# A nanobody against a Streptomyces winged helix-turn-helix regulator

The starting design is a 123-residue nanobody (VHH) that has no well-defined position on its target, a winged helix-turn-helix transcriptional regulator from Streptomyces. All structures and outcomes here are computed predictions, untested by experiment.

Target sequence: MDTDFIRETLDLVGDKWSMLVIGALANGDARYSDLDTTIPALSRRTLTLTLKRLQRSGFVERTSYPEVAPRVEDSLTALGTSLLSAIQHLAAWSSDHHTEVRRQQDRYDRSAPHSTRRA

Starting design: QVQLQESGGGLVQAGGSLRLSCAASERTLGSSVLGWFRQAPGREREFLAQINWKTGKTYYAESVKDRTTISRDNAKNTVYLEMNNLNADDTGIYFCAAYRWIVGDGLILEEYWGQGTQVTVSS

The two are predicted to dock like this:
Amino acid sequence: MDTDFIRETLDLVGDKWSMLVIGALANGDARYSDLDTTIPALSRRTLTLTLKRLQRSGFVERTSYPEVAPRVEDSLTALGTSLLSAIQHLAAWSSDHHTEVRRQQDRYDRSAPHSTRRA
Amino acid sequence: QVQLQESGGGLVQAGGSLRLSCAASERTLGSSVLGWFRQAPGREREFLAQINWKTGKTYYAESVKDRTTISRDNAKNTVYLEMNNLNADDTGIYFCAAYRWIVGDGLILEEYWGQGTQVTVSS
């Protein structure tokens, strides 16, 4: 078992910007400017770094179309699509169980001696 | 709102083929991804195939990719699943789903499911 890779995968799933870029590309191939518009809170510098990390790991590919004005688009790879399927499963689990998780958190907060003392 | 209706299920002989349809109620599906899933009795729902409505890009579960094809018909607002060389393990309820990610401050999955269509493979 490769525990370093498991941790790297969990870090990716927990990275807001990577997930937003993957989510945007799940809706369709996109130009850089489309992604910049879709995720306005993400600076262009961070968008560029995020795309490079995703490309390096094989989740995103960039395609240049040979036209008079070259068109460049980003898209999910087969590997990126399989990762998105895992993310969809986690999202479904969260949606199915969020009420019970919140109920347990509330129960803990009412019974925990030191955590209920907010000063 | 996307409403999905599966059709084309029923009894199929082992070694035969199935062709399922999923008709969507909206005029356009936009950026949605449409997928096919199945559920055998007592088992978890299993992903089979998906197609991006806008781009036509497909992705298949490894276990079925050699005998499965997903396709779309833009004019009919319909997605199809074809599967060949059926066996008893292919028996189950087949579901169509449409999903897309809403990107904003966070990431929200919007998903819609059809009612399912029964496929039974007899030997």
């Amino acid at each position: 078992m490769d525990t370093d890779f498991i941790r790297e995968t969990l870090d990716l799933v927990g990275d807001k910007w990577s997930m937003l870029v993957i989510g945007a590309l799940a809706n369709g191939d996109a130009r850089y400017s489309d992604l910049d518009t879709t995720i306005p809170a993400l600076s262009r510098r961070t968008l560029t770094l995020t795309l490079k990390r995703l490309q390096r790991s094989g989740f995103v590919e960039r395609t240049s179309y040979p036209e008079v004005a070259p068109r460049v688009e980003d898209s999910l790879t087969a590997l990126g699509t399989s990762l998105l399927s895992a993310i969809q499963h986690l999202a479904a689990w969260s949606s199915d169980h969020h009420t019970e998780v919140r109920r347990q958190q509330d129960r803990y907060d009412r019974s925990a001696p030191h955590s209920t003392r907010r000063a | 709102q996307v409403q999905l209706q599966e059709s084309g299920g029923g009894l199929v002989q082992a070694g035969g083929s199935l062709r399922l349809s999923c008709a969507a109620s909206e005029r356009t599906l936009g950026s949605s991804v449409l997928g096919w899933f199945r559920q055998a009795p007592g088992r978890e729902r299993e992903f089979l195939a998906q197609i991006n409505w806008k781009t036509g890009k497909t992705y298949y579960a490894e276990s079925v990719k050699d005998r499965t094809t997903i396709s779309r018909d833009n004019a009919k607002n319909t997605v199809y699943l074809e599967m060949n060389n059926l066996n008893a393990d292919d028996t189950g309820i087949y579901f169509c789903a449409a999903y897309r990610w809403i990107v904003g401050d966070g990431l929200i999955l919007e998903e819609y499911w059809g009612q399912g269509t029964q496929v039974t493979v007899s030997s």

Numbering runs sequentially along each chain, without an antibody numbering scheme. Each mutant is built on and compared with the baseline, the best design up to that point, and its mutations are all in the binder.

## CDR1 and CDR3

With V to I at position 33 and Y to F at position 99, the target is predicted to be engaged far better than by the starting design. The binder now has a defined pose, with I33 in CDR1 against target L84 and F99 in CDR3 against target Q88. Isoleucine adds a carbon and phenylalanine drops a hydroxyl, which may suit a closely packed, largely nonpolar site, though their contributions cannot be separated. Both mutations carry forward as the new baseline.

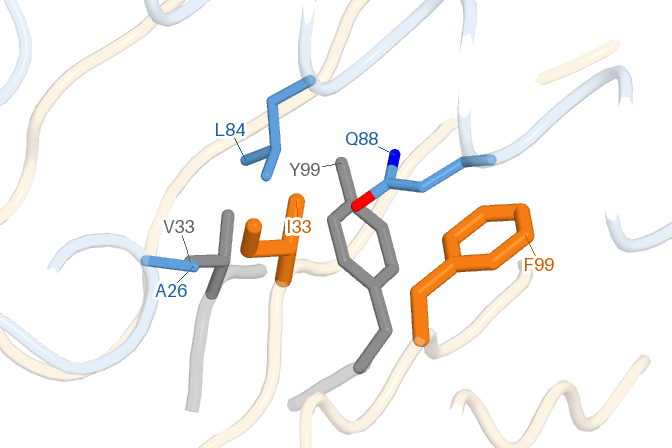
V to I at position 33 and Y to F at position 99 near target A26, L84 and Q88, with old side chains gray, new ones orange and target residues blue. In every panel, a dashed line is a polar contact in that particular model; the text counts only contacts that most of the models share.

Next to the baseline, the mutant with L to S at position 107 and E to H at position 111 is predicted to bind far worse. In the baseline's CDR3, L107 lies against target M19, while E111 rests on target A92 and hydrogen-bonds to target S95. The mutant has no reliable pose. Serine is probably too small and polar to cover the methionine, but the histidine may also contribute.

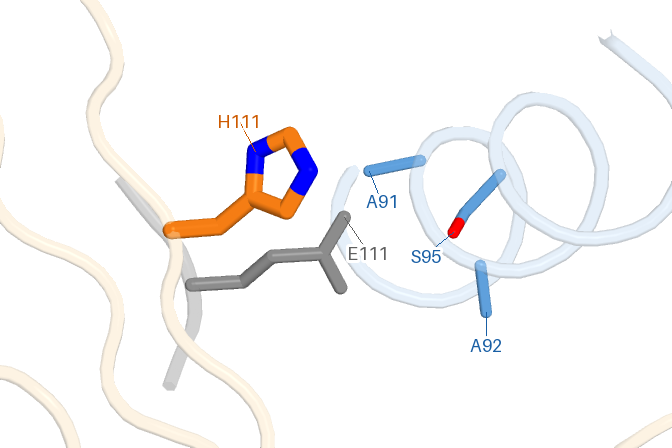
E to H at position 111, with target A91, A92 and S95.

Changing G to S at position 106, L to V at position 107 and L to T at position 109 makes the modelled hold on the target much looser. Baseline G106 only grazes target L20, but the two leucines cover target M19, Q88 and A91. Their replacements are shorter and branch close to the backbone, so they may fall short of that surface. No clear pose remains.

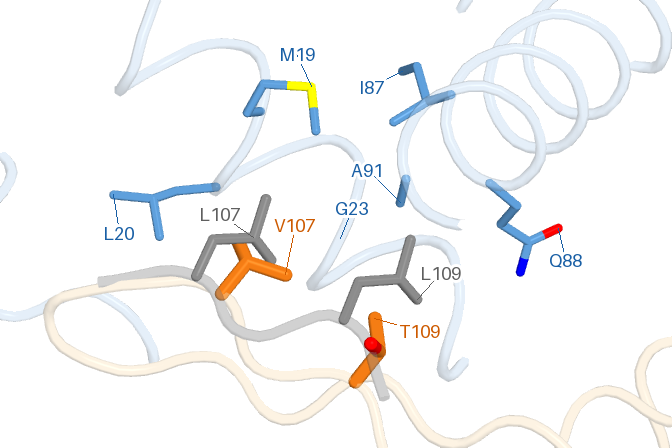
L to V at position 107 and L to T at position 109, with target M19, L20, G23, I87, Q88 and A91.

## CDR2 and the neighboring loops

Put simply, S to L at position 31 with Q to S at position 50 is expected to make the binder stick far less tightly. Baseline S31 sits against target N27, and Q50 in CDR2 hydrogen-bonds to target S85 and Q88. The mutant's placement is uncertain. Serine can also form hydrogen bonds, but it probably lacks the reach to bridge both of glutamine's partners.

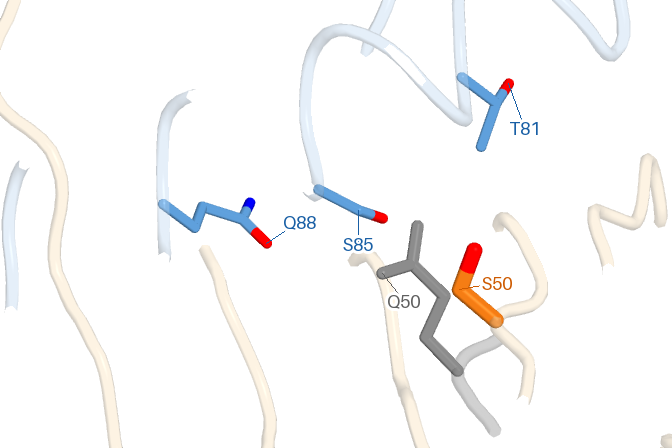
Q to S at position 50, with target T81, S85 and Q88.

Against the baseline, S to L at position 31, I to V at position 33 and F to Y at position 99 give weaker predicted binding. This is the starting design plus L31. Neither L31 nor Y99 holds a steady contact, and V33 merely brushes target A26 where I33 met target L84. Binder L107 gains target G23, but three other contacts disappear: binder F37 with target H89, binder Q50 with target S85, and binder W101 with target M19. Such scattered changes suggest that the whole binder shifts.

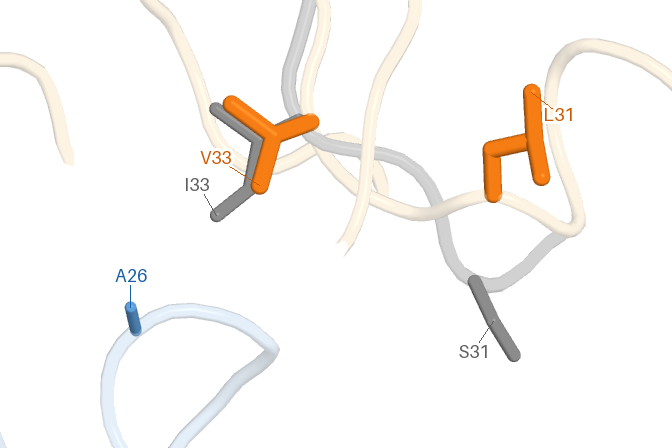
I to V at position 33 and S to L at position 31 near target A26, with the old binder laid onto the new pose.

For the mutant carrying I to Y at position 33, K to R at position 57 and F to Y at position 99, the computed association is strongly disfavored relative to the baseline. Baseline K57 forms a salt bridge with target D29, which arginine could in principle keep, yet no dependable pose emerges. The tyrosines are likelier causes, since they add bulk and hydroxyls where I33 and F99 meet target L84 and Q88.

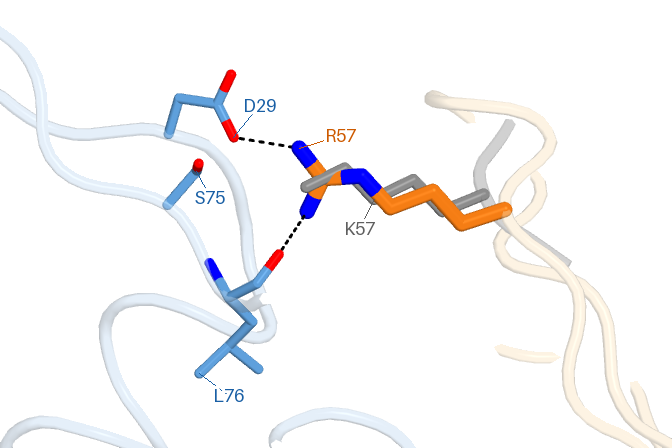
K to R at position 57, with target D29, S75 and L76.

With Y to R at position 59, L to A at position 107 and L to Y at position 109, the modelled engagement is far worse than the baseline's. Y59 in CDR2 lays its ring across target T81, S82 and S85, and arginine substitutes a flexible, charged chain. Alanine also shortens the side chain facing target M19, while tyrosine enlarges the one facing target Q88 and A91. Any of these could explain why the pose becomes undefined.

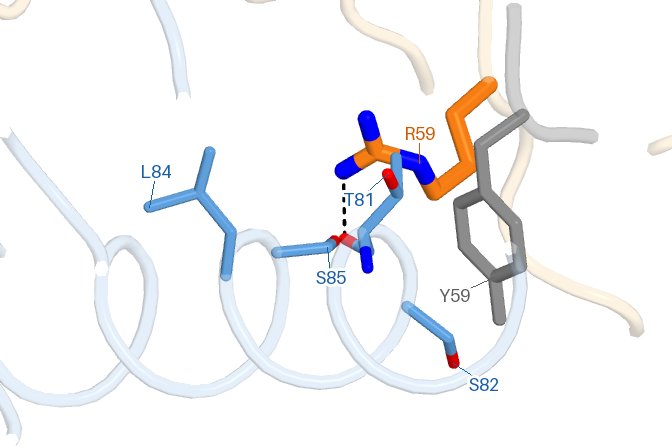
Y to R at position 59, with target T81, S82, L84 and S85.

## Around target N27 and the helical face from T81 to S95

Compared with the baseline, the mutant with G to S at position 30, S to N at position 31 and E to F at position 111 is predicted to bind worse. Position 30 has no lasting contact before or after, and N31 does not keep the serine's contact with target N27. F111 lies against target A92 and S95, but its ring cannot make glutamate's hydrogen bond. The contacts do not show which change matters most.

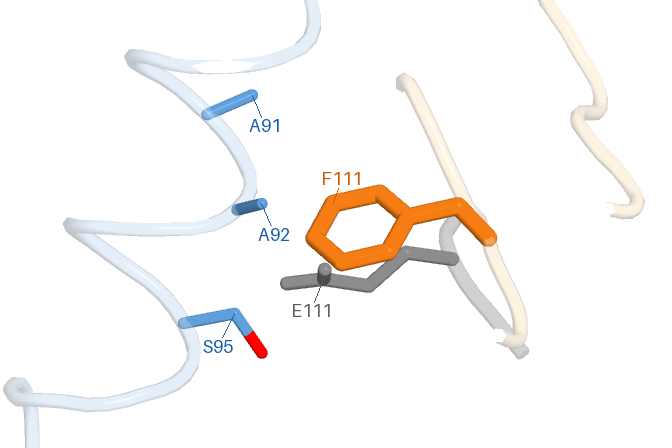
E to F at position 111, with target A91, A92 and S95.

The predicted effect of S to G at position 31, Y to S at position 59 and D to T at position 105 is a much looser hold. G31 only skims target N27, and S59 hardly reaches the target T81, S82 and S85 patch that tyrosine covers. Position 105 stays marginal, grazing target K16 and P40 but no longer L20. Binder Q50 also loses target S85, and binder L109 loses target A91. Removing the ring at 59 plausibly costs support along this face.

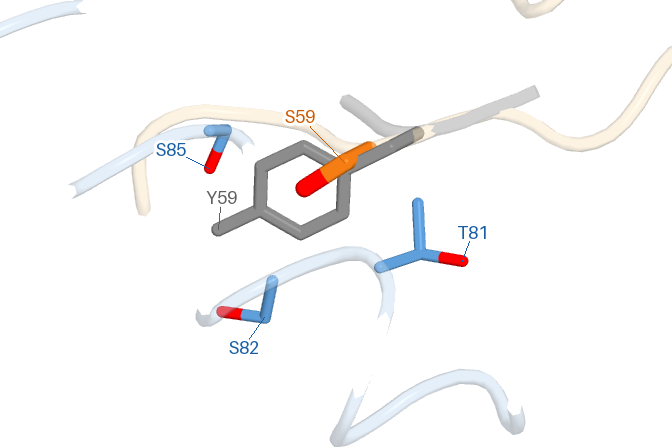
Y to S at position 59, with target T81, S82 and S85.

Together, F to Y at position 99 and G to T at position 104 make the binder stick much less tightly in the prediction. Y99 has no steady partner in place of target Q88. G104 lightly touches target L20, T38, I39 and P40, whereas T104 retains only L20. Binder K57 gains a hydrogen bond to target S75, but the binder's F37, Q50 and W101 lose the same contacts as in the earlier mutant that restores V33 and Y99. The repeated pattern points toward the tyrosine hydroxyl, though threonine may also restrict the loop.

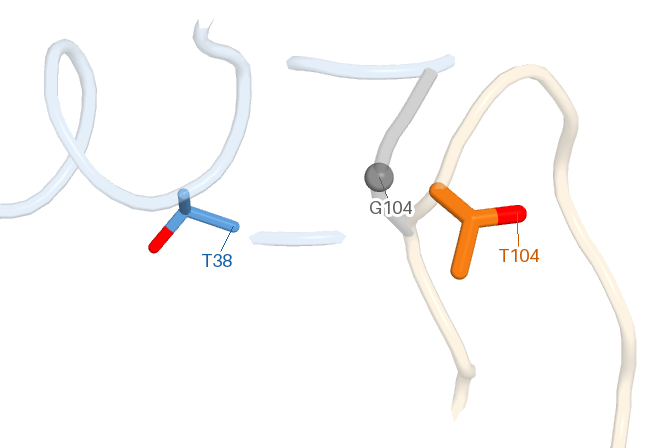
G to T at position 104, with target T38.

Measured against the baseline's prediction, I to E at position 33 with Y to W at position 59 binds far more weakly. The mutant finds no settled pose. Glutamate brings a charge to where isoleucine meets nonpolar target L84, and tryptophan may be too large for the site on target T81, S82 and S85.

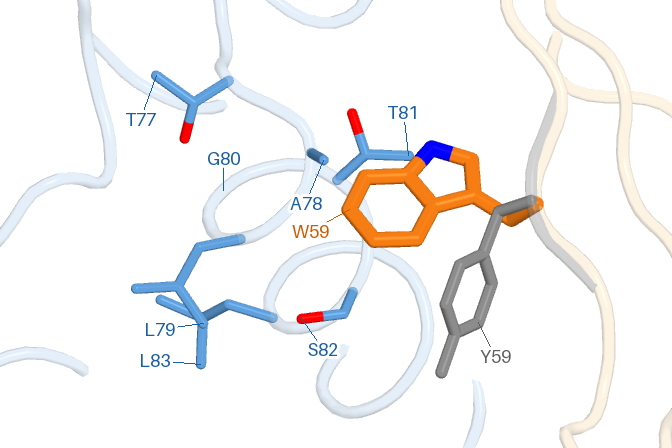
Y to W at position 59, with target T77 through L83 and the mutant laid onto the baseline's pose.

## Around target A26 to D29

For the mutant carrying S to L at position 31, I to N at position 33 and K to R at position 57, the predicted association is about on par with the baseline. L31 lets go of target N27, while R57 keeps the salt bridge to target D29. N33 trades packing on target L84 for a hydrogen bond to the target's A26 backbone, so position 33 need not be hydrophobic. Binder S32 gains a hydrogen bond to the target's N27 backbone, and binder L107 gains target L20 and G23. These seem to offset the losses of binder F37 with target H89, binder Q50 with target S85 and binder F99 with target Q88. The baseline stays unchanged.

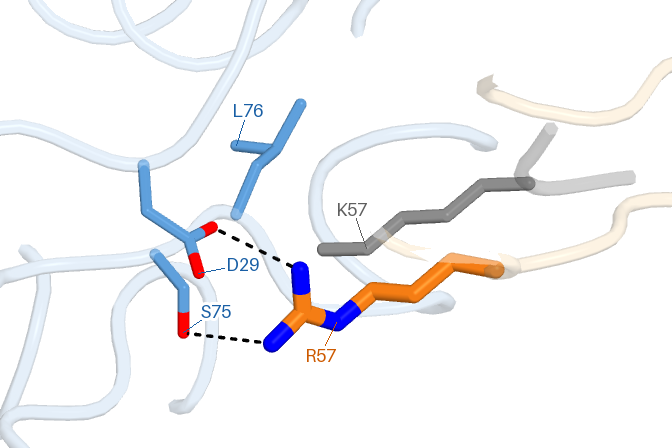
K to R at position 57, with target D29, S75 and L76.

With T to L at position 55 and K to L at position 57, the target is expected to be engaged far worse than by the baseline. T55 makes only glancing contact with target G28, but K57 supplies the positive charge for target D29. Leucine cannot pair with that aspartate, which may explain the lack of a clear pose.

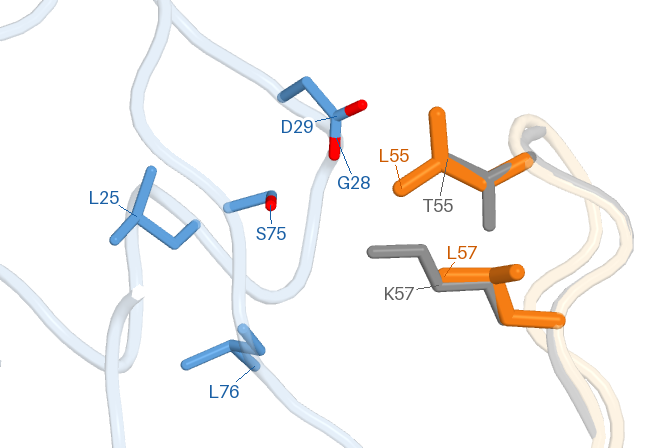
K to L at position 57 and T to L at position 55, with target L25, G28, D29, S75 and L76 and the mutant laid onto the baseline's pose.

## The patch around target L20 and the helical face

Next to the baseline, the mutant with V to H at position 103 and L to E at position 109 binds far worse in the model. Baseline V103 nestles among target L20, G23, A24 and T38, where histidine would be larger and more polar. Glutamate puts a charge where L109 meets target Q88 and A91. Both seem poor matches, and the mutant cannot be placed reliably.

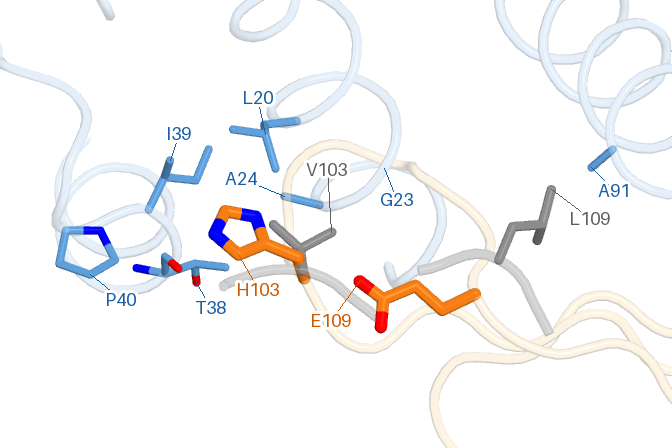
V to H at position 103 and L to E at position 109, with target L20, G23, A24, T38, I39, P40 and A91 and the mutant laid onto the baseline's pose.

Changing S to P at position 31, V to T at position 103 and D to P at position 105 leaves the computed hold much looser. Threonine keeps valine's shape but brings a hydroxyl into a mostly nonpolar patch. The prolines replace residues that sit against target N27 and graze target K16, L20 and P40, and they may distort their loops. The pose is again unresolved.

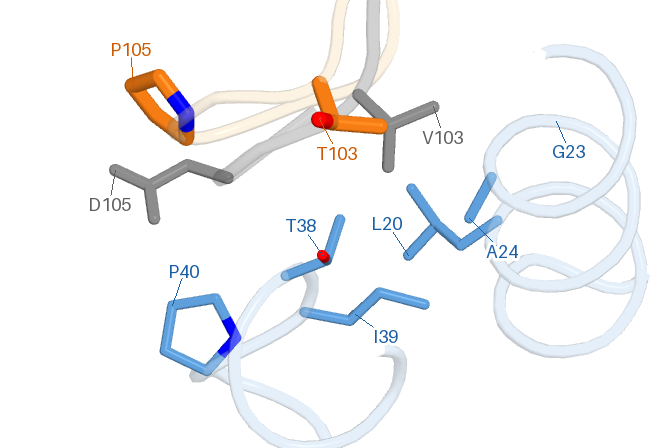
V to T at position 103 and D to P at position 105, with target L20, G23, A24, T38, I39 and P40.

In short, S to N at position 31, Y to F at position 59 and E to L at position 111 are predicted to make the binder stick far more tightly. N31 keeps the contact with target N27, and F59 covers target T81, S82 and S85 without a hydroxyl. L111 stays on target A92 and gives up the hydrogen bond to target S95, which binder framework residue W113 now makes. Binder F37 gains target A92, while binder L109 loses target Q88. Closer nonpolar packing around that alanine may help, but no mutation is tested alone, and N31 also appears in a mutant predicted to be weaker. All three carry forward.

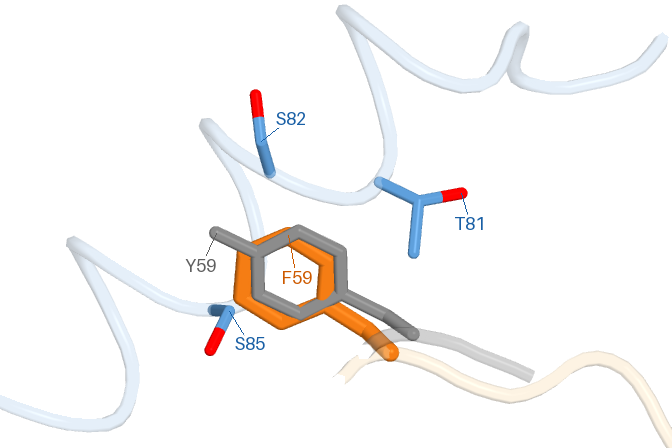
Y to F at position 59, with target T81, S82 and S85.

## The complete interface

That mutant is the best design overall, with a confidently modelled interface and far better predicted binding than the start. It differs from the starting design by N31, I33, F59, F99 and L111.

Final design: QVQLQESGGGLVQAGGSLRLSCAASERTLGNSILGWFRQAPGREREFLAQINWKTGKTFYAESVKDRTTISRDNAKNTVYLEMNNLNADDTGIYFCAAFRWIVGDGLILELYWGQGTQVTVSS

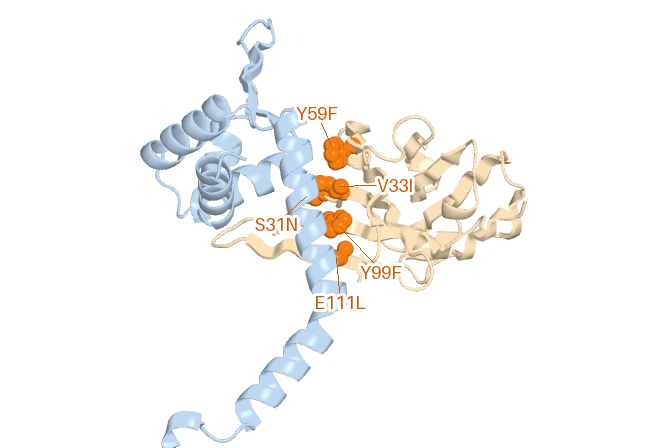
The whole final complex, with the target pale blue, the binder pale orange and side chains that differ from the start as orange spheres.

## What the target wants from a binder

The predictions favor a nonpolar CDR3 spread over the target's helices. Binder W101, never mutated, touches target M19, G23, A26, L84, I87 and Q88 and hydrogen-bonds to target N27 and Q88. Compact V103 fills the patch beside target L20. Binder F99 meets target Q88, and leucines at 107, 109 and 111 cover target M19, A91 and A92.

In CDR2, the models favor phenylalanine at 59 and a glutamine at 50 that reaches target S85 and Q88. Lysine or arginine suits 57, although in the final model K57 hydrogen-bonds to the target's L76 backbone instead of pairing with D29. In CDR1, N31 rests on target N27, and either isoleucine or asparagine can serve at 33.

The framework contributes too. Binder F37 and W113 rest on target A92, binder F47 meets target H89, and binder R45 forms a salt bridge with target D96. Binder E44 hydrogen-bonds to target H97 but sits close to the like charge of D96.

Since every mutant combines several mutations, the warnings are inferences. The predictions argue against tyrosine at 99, polar residues at 103, shorter side chains at 50 or 107, and replacing L109 with threonine, tyrosine or glutamate. They also disfavor tyrosine or glutamate at 33, an uncharged leucine at 57, and serine, arginine or tryptophan at 59.